# Designing a nanobody against a DUF2624 domain-containing protein

The target is a DUF2624 domain-containing protein from the Terrabacteria group.

Target sequence: MFQLIKNYVSKMKIEDVRKFALKNGIELSDSELDFVYRFVKKNYEALYANPNIDLSKYKNHFSEENYQKIMKLVTEYKAKYLGM

Starting nanobody, numbered sequentially along the chain: QVQLVESGGGVVQPGRSLRLSCAASGSISSIVTMGWYRQAPGKQRELVASINVVYNYINYADSVKGRFTISRDNSKNTMYLQMNSLKPEDTAVYYCYAVAFNLSPEDTDLFAKYWGQGTQVTVSS

All structures and binding outcomes here are computed predictions, not measurements.

## Threonine 108 to glycine

The nanobody's Thr108, in CDR3, rests against target Lys19 and Lys23 and hydrogen-bonds to the latter. How is predicted binding affected by removing its side chain? Very negatively, and the starting design remains the parent for further mutations. No reliable pose emerges, perhaps because glycine both forfeits those contacts and loosens the loop.

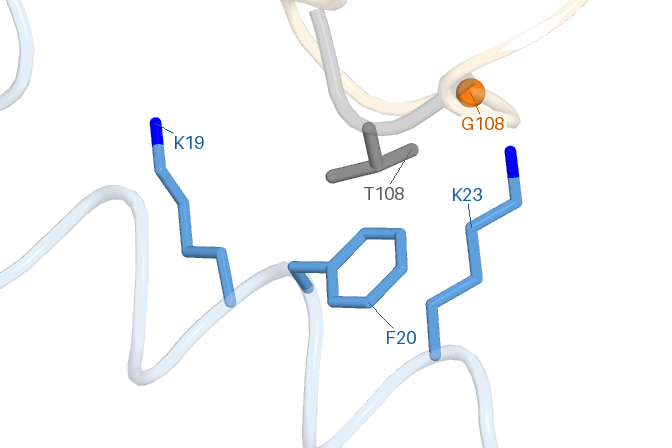
Threonine 108 to glycine, laid onto the parent's pose near target Lys19, Phe20 and Lys23, with the old side chain gray, the new residue orange and the target's residues blue. Throughout, dashed lines are the polar contacts of just the one model drawn; some don't hold up in repeat predictions, and the text doesn't count them.

## Phenylalanine 111 to histidine

Phe111 in CDR3 nestles among target Tyr77, Tyr81 and Leu82. Is the histidine variant a weaker or stronger partner? Much weaker, by prediction, and it cannot be placed with confidence. A smaller, more polar ring probably suits this hydrophobic patch poorly.

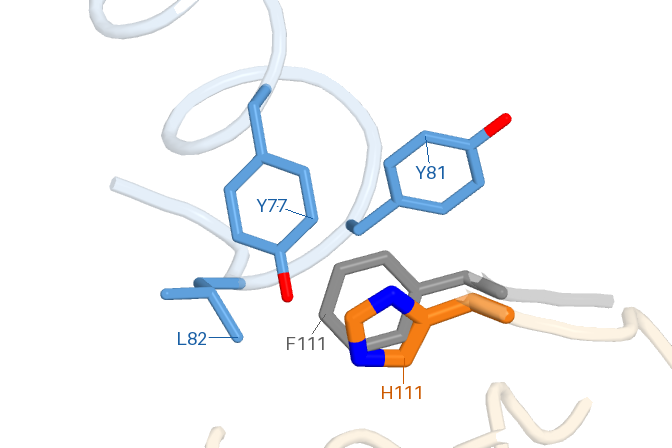
Phenylalanine 111 to histidine, beside target Tyr77, Tyr81 and Leu82.

## Phenylalanine 101 to histidine

Phe101, also in CDR3, lies against target Ile5 and Tyr8. Is modelled binding diminished with histidine here? Yes, severely, with no dependable pose. Burying histidine's polar nitrogens against these helix residues is likely to be costly.

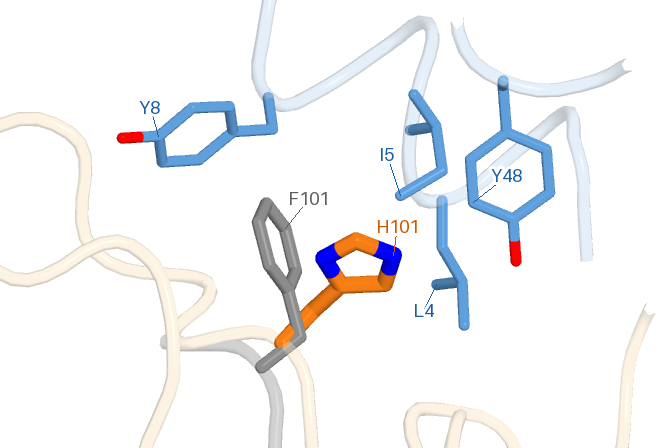
Phenylalanine 101 to histidine, near target Leu4, Ile5, Tyr8 and Tyr48.

## Threonine 108 to tryptophan

What's the verdict on replacing Thr108, the contact for target Lys19 and Lys23, with tryptophan? Unfavourable, with weaker predicted binding. The large ring reaches target Asp16 and Lys19 but loses Lys23, hydrogen bond included. Bulk seems a poor substitute for a small, well-placed hydroxyl.

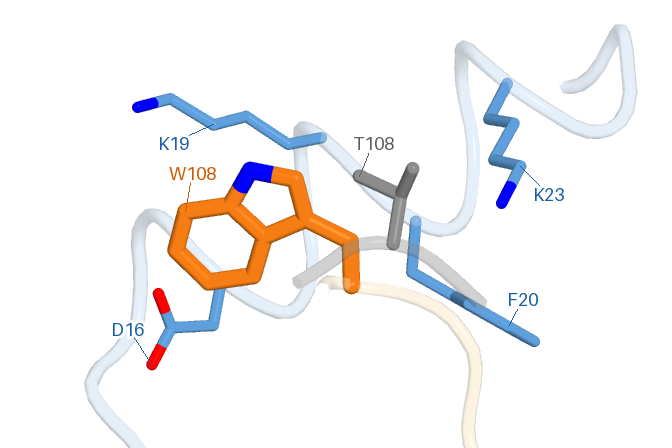
Threonine 108 to tryptophan, with target Asp16, Lys19, Phe20 and Lys23.

## Tyrosine 57 to arginine

In CDR2, Tyr57 hydrogen-bonds to the target's Asn52 and leans on its Met84. How does arginine affect computed binding? Very negatively, leaving the pose uncertain. Arginine can donate hydrogen bonds, but its flexible, charged side chain may be unable to serve both partners as tyrosine does.

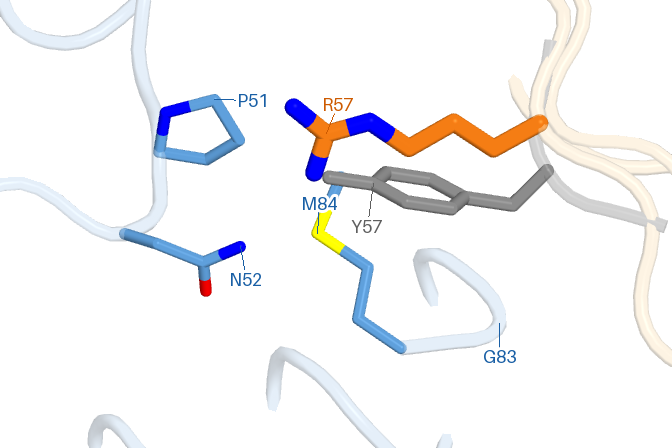
Tyrosine 57 to arginine, near target Pro51, Asn52, Gly83 and Met84.

## Serine 29 to phenylalanine

Ser29 in CDR1 only grazes target Met1 and Leu4. Does phenylalanine make a weaker or stronger partner? Stronger, the prediction suggests, and this variant becomes the parent. The ring settles against Leu4, plausibly covering hydrophobic surface that serine left exposed.

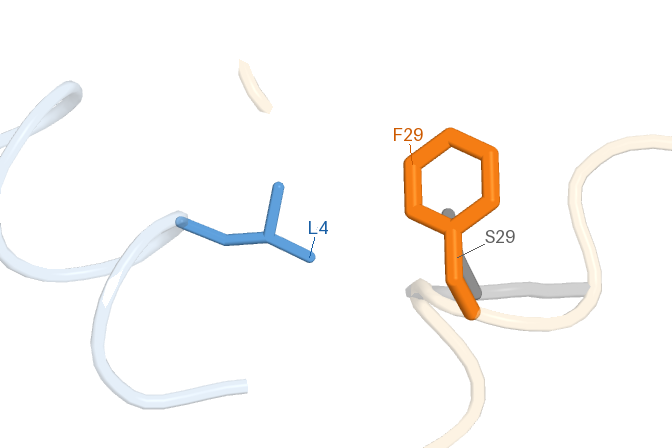
Serine 29 to phenylalanine, beside target Leu4.

## Threonine 108 to glycine, with Phe29

Thr108 still meets target Lys19 and Lys23 in the new parent. Is predicted binding diminished by glycine in this setting? Yes, greatly, and again no trustworthy pose appears. The gain in CDR1 apparently cannot cover this loss in CDR3.

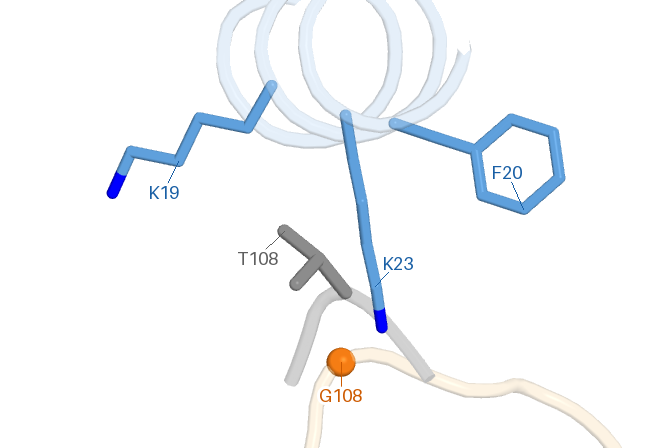
Threonine 108 to glycine, near target Lys19, Phe20 and Lys23.

## Proline 105 to glycine

Pro105 in CDR3 sits against target Tyr8, Lys11 and Met12. What's the verdict on glycine? Unfavourable: modelled binding weakens. Gly105 keeps no consistent contact, and although Phe101 picks up target Met1 and Leu4, Thr108 stops packing on both lysines and Leu110 leaves target Tyr77. Proline probably braces the loop as well as supplying contacts.

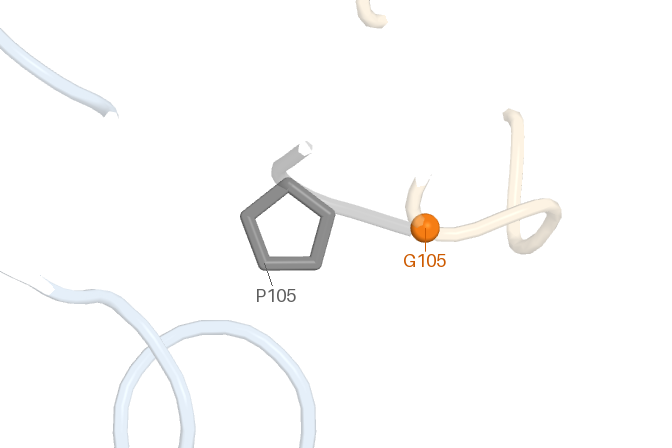
Proline 105 to glycine, with the parent laid onto the variant's pose.

## Glutamate 106 to arginine

Glu106 in CDR3 just brushes target Asp16 and Lys19. How is predicted binding affected by reversing its charge with arginine? Positively, so Arg106 joins Phe29 in the parent. It forms a salt bridge with Asp16 and a hydrogen bond to the backbone of target Lys11. Replacing a like charge with an opposite one beside Asp16 seems to outweigh Leu110 losing contact with target Tyr8.

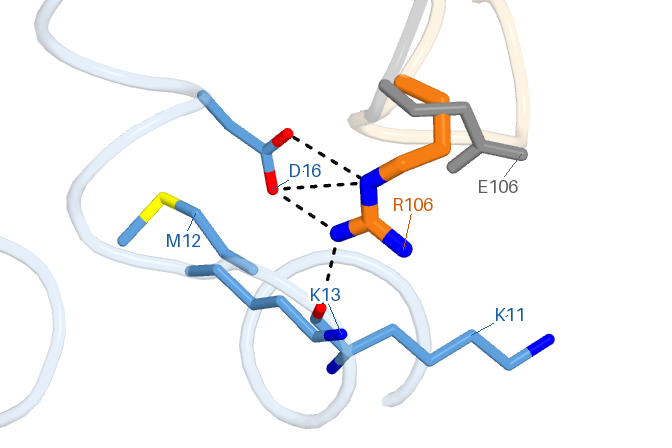
Glutamate 106 to arginine, with target Lys11, Met12, Lys13 and Asp16.

## Threonine 108 to glycine, with Phe29 and Arg106

Thr108 keeps its hold on target Lys19 and Lys23, now with a salt bridge nearby. Is the glycine variant a weaker or stronger partner here? Far weaker, as computed. Gly108 makes no lasting contact, so Arg106 does not appear to make the threonine dispensable.

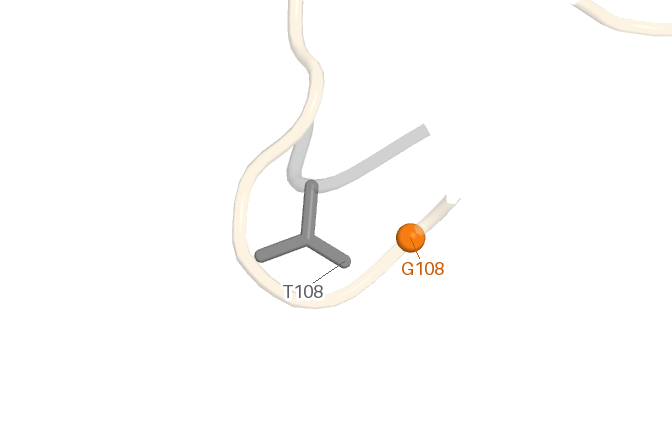
Threonine 108 to glycine, with the parent laid onto the variant's pose.

## Serine 104 to aspartate

Ser104 in CDR3 skims target Tyr8. Is predicted binding diminished by aspartate? No, it is about the same, and the parent stays. Asp104 is just as peripheral. Pro105 loses a contact with target Asp16 and Arg106 loses its backbone hydrogen bond, which suggests neither is essential.

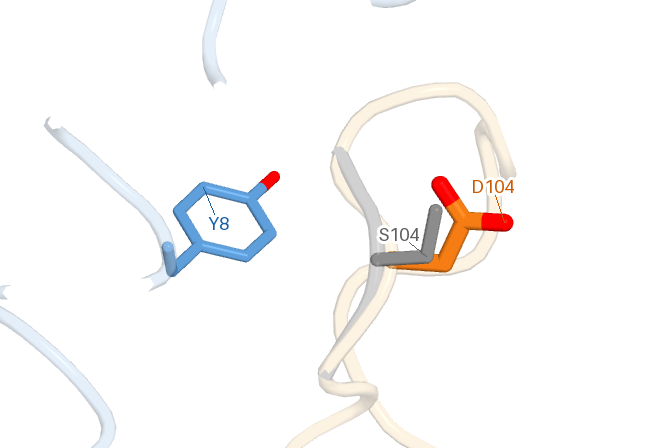
Serine 104 to aspartate, beside target Tyr8.

## Phenylalanine 101 to tryptophan

What's the verdict on enlarging Phe101, which meets target Ile5 and Tyr8, to tryptophan? Strongly unfavourable, with much weaker predicted binding and no convincing pose. Taken with histidine, this suggests the site selects for phenylalanine's size and nonpolar character, and that aromaticity alone is not enough.

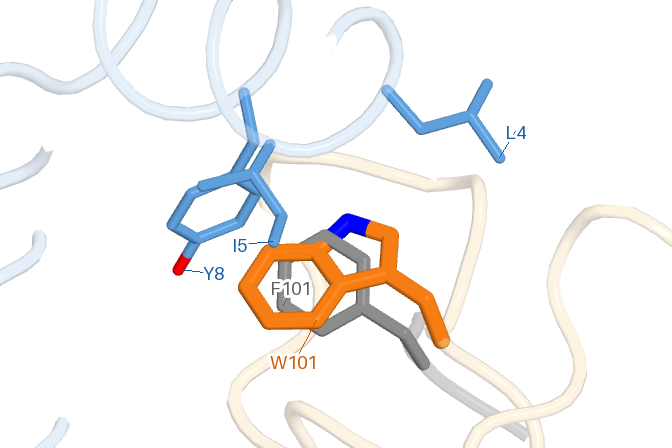
Phenylalanine 101 to tryptophan, near target Leu4, Ile5 and Tyr8.

## Arginine 106 to glutamine

Arg106 pairs with target Asp16 and bonds to the backbone of target Lys11. How does glutamine affect modelled binding? Negatively, so arginine stays. Gln106 loses both interactions and hardly reaches Asp16. Since glutamine is neutral, arginine's advantage probably comes from its positive charge and length, beyond simply removing glutamate.

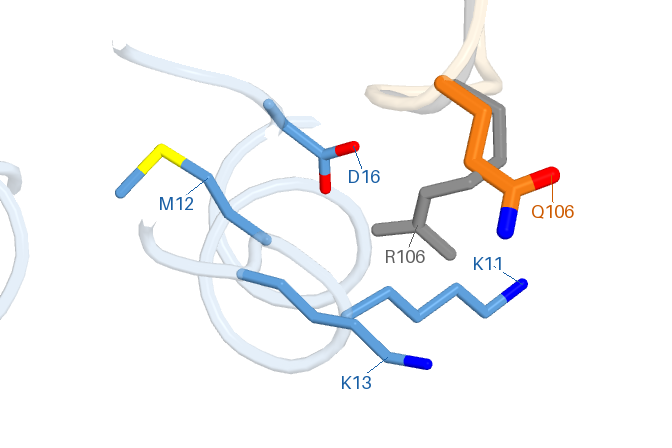
Arginine 106 to glutamine, with target Lys11, Met12, Lys13 and Asp16.

## Tyrosine 57 to tryptophan

Tyr57 spans the target's Asn52 and Met84. Does tryptophan make a weaker or stronger partner? Much weaker, the prediction indicates. Trp57 lies against target Pro51 and Met84 but lacks the hydrogen bond. Tyr55 gains packing on target Tyr48, while the nanobody's own Asn52 loses packing on target Leu82 and Lys113 leaves target Tyr81. The larger ring may be disturbing the surrounding fit.

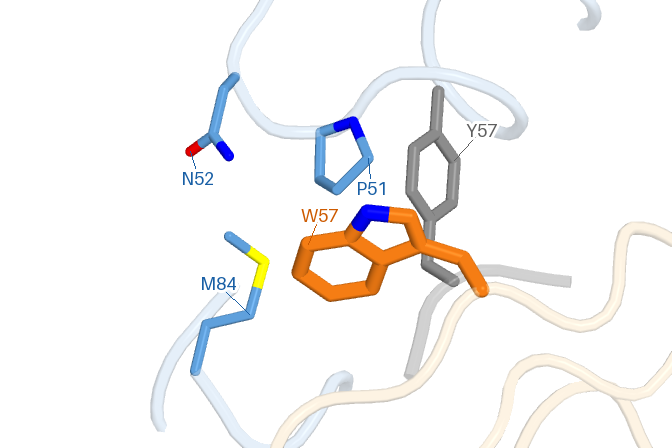
Tyrosine 57 to tryptophan, with the parent laid onto the variant's pose near target Pro51, Asn52 and Met84.

## Tyrosine 57 to serine

Is computed binding diminished if Tyr57, with its contacts to target Asn52 and Met84, becomes serine? Yes, though less than with arginine or tryptophan. Ser57 only grazes target Leu82 and Gly83. Tyr55 picks up Met84, and the nanobody's Asn52 again loses packing on Leu82. All three replacements point to a need for tyrosine's ring with a hydroxyl at its tip.

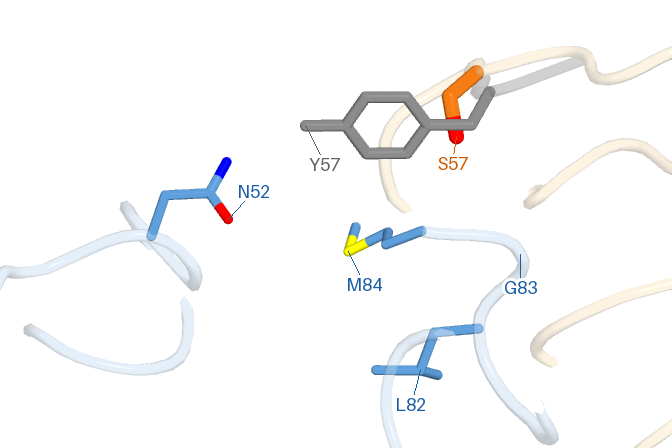
Tyrosine 57 to serine, near target Asn52, Leu82, Gly83 and Met84.

## Asparagine 52 to methionine

The nanobody's Asn52, in CDR2, touches target Leu82 and hydrogen-bonds to its backbone. What's the verdict on methionine? Very unfavourable, with far weaker predicted binding. Met52 lies against target Leu82 and Met84, but the added hydrophobic contact apparently cannot repay the lost backbone bond.

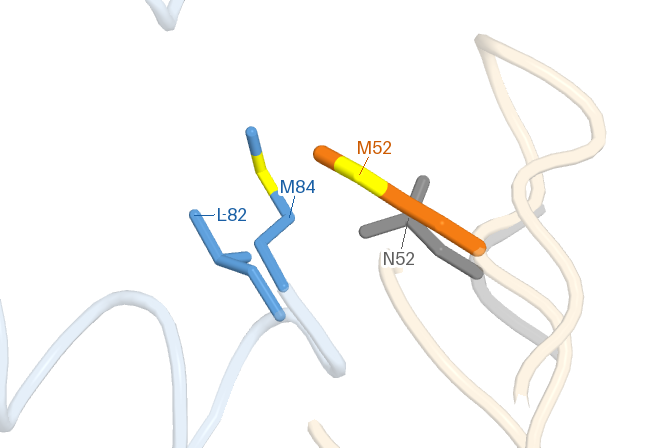
Asparagine 52 to methionine, beside target Leu82 and Met84.

## Aspartate 109 to tyrosine

Asp109 in CDR3 forms a salt bridge with target Lys23. How is predicted binding affected by tyrosine? It isn't, really, and the parent is kept. Tyr109 scarcely meets Lys23 and Pro105 loses target Asp16, while Arg106 gains target Lys13 and Leu110 regains target Tyr8. Either the salt bridge contributes little or these gains offset it.

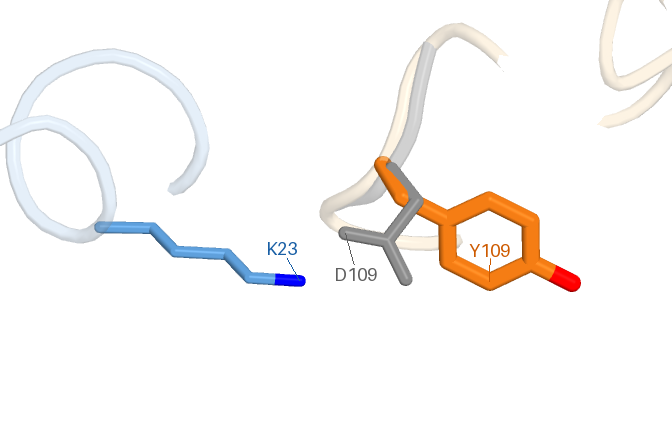
Aspartate 109 to tyrosine, beside target Lys23.

## Leucine 103 to glycine

Leu103 in CDR3 rests on target Leu4. Is the glycine variant a weaker or stronger partner? Stronger, by prediction, and the mutation is kept. Gly103 merely brushes target Tyr8, but Phe101 extends to target Met1 and Leu4, and Leu110 recovers Tyr8. Removing leucine may let the loop seat its other hydrophobic residues better. Phe101's gains alone may not explain this, since they also accompany glycine at 105.

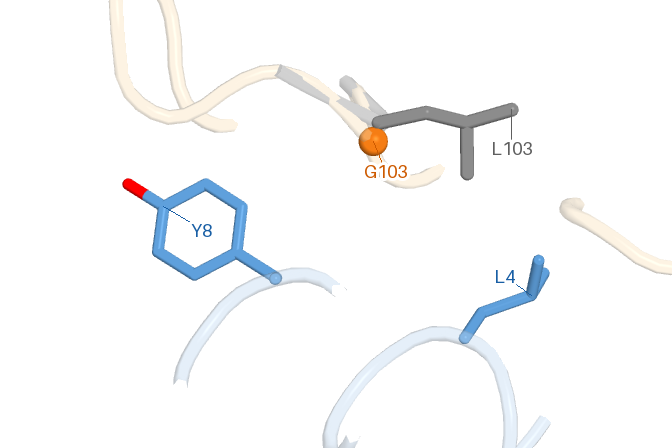
Leucine 103 to glycine, near target Leu4 and Tyr8.

## The resulting design

The best design combines serine 29 to phenylalanine, glutamate 106 to arginine and leucine 103 to glycine. It is predicted to bind far better than the starting nanobody, with a confidently modelled interface.

Its sequence: QVQLVESGGGVVQPGRSLRLSCAASGSIFSIVTMGWYRQAPGKQRELVASINVVYNYINYADSVKGRFTISRDNSKNTMYLQMNSLKPEDTAVYYCYAVAFNGSPRDTDLFAKYWGQGTQVTVSS

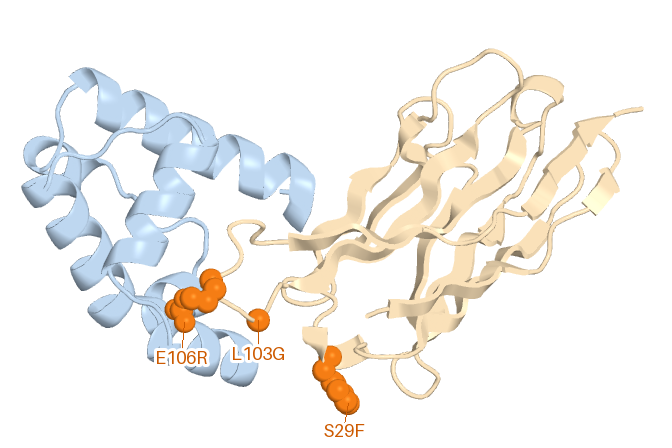
The whole final complex, with the target pale blue, the nanobody pale orange and the side chains that differ from the start as orange spheres.

## What does this target want from a binder?

The predictions favour nonpolar side chains of the right size in CDR3: Phe101 against target Met1, Leu4, Ile5 and Tyr8, and Phe111 against target Tyr77, Tyr81 and Leu82. Leu110, never mutated here, covers target Tyr8, Phe20 and Tyr77. The loop does best with rigid proline at 105 and with glycine rather than leucine at 103. Phenylalanine is preferred to serine at 29, although it is not among the final model's main contacts.

They also favour precisely placed polar groups: a long, positive side chain at 106 for target Asp16, threonine at 108 for target Lys23, tyrosine at 57 for target Asn52 and Met84, and asparagine at 52 for the backbone of target Leu82. Positions 104 and 109 each tolerate the one replacement tried.

The predictions argue against histidine in place of Phe101 or Phe111, tryptophan at 57, 101 or 108, glycine at 105 or 108, and trading the hydrogen bonds at 52, 57 or 108 for extra bulk.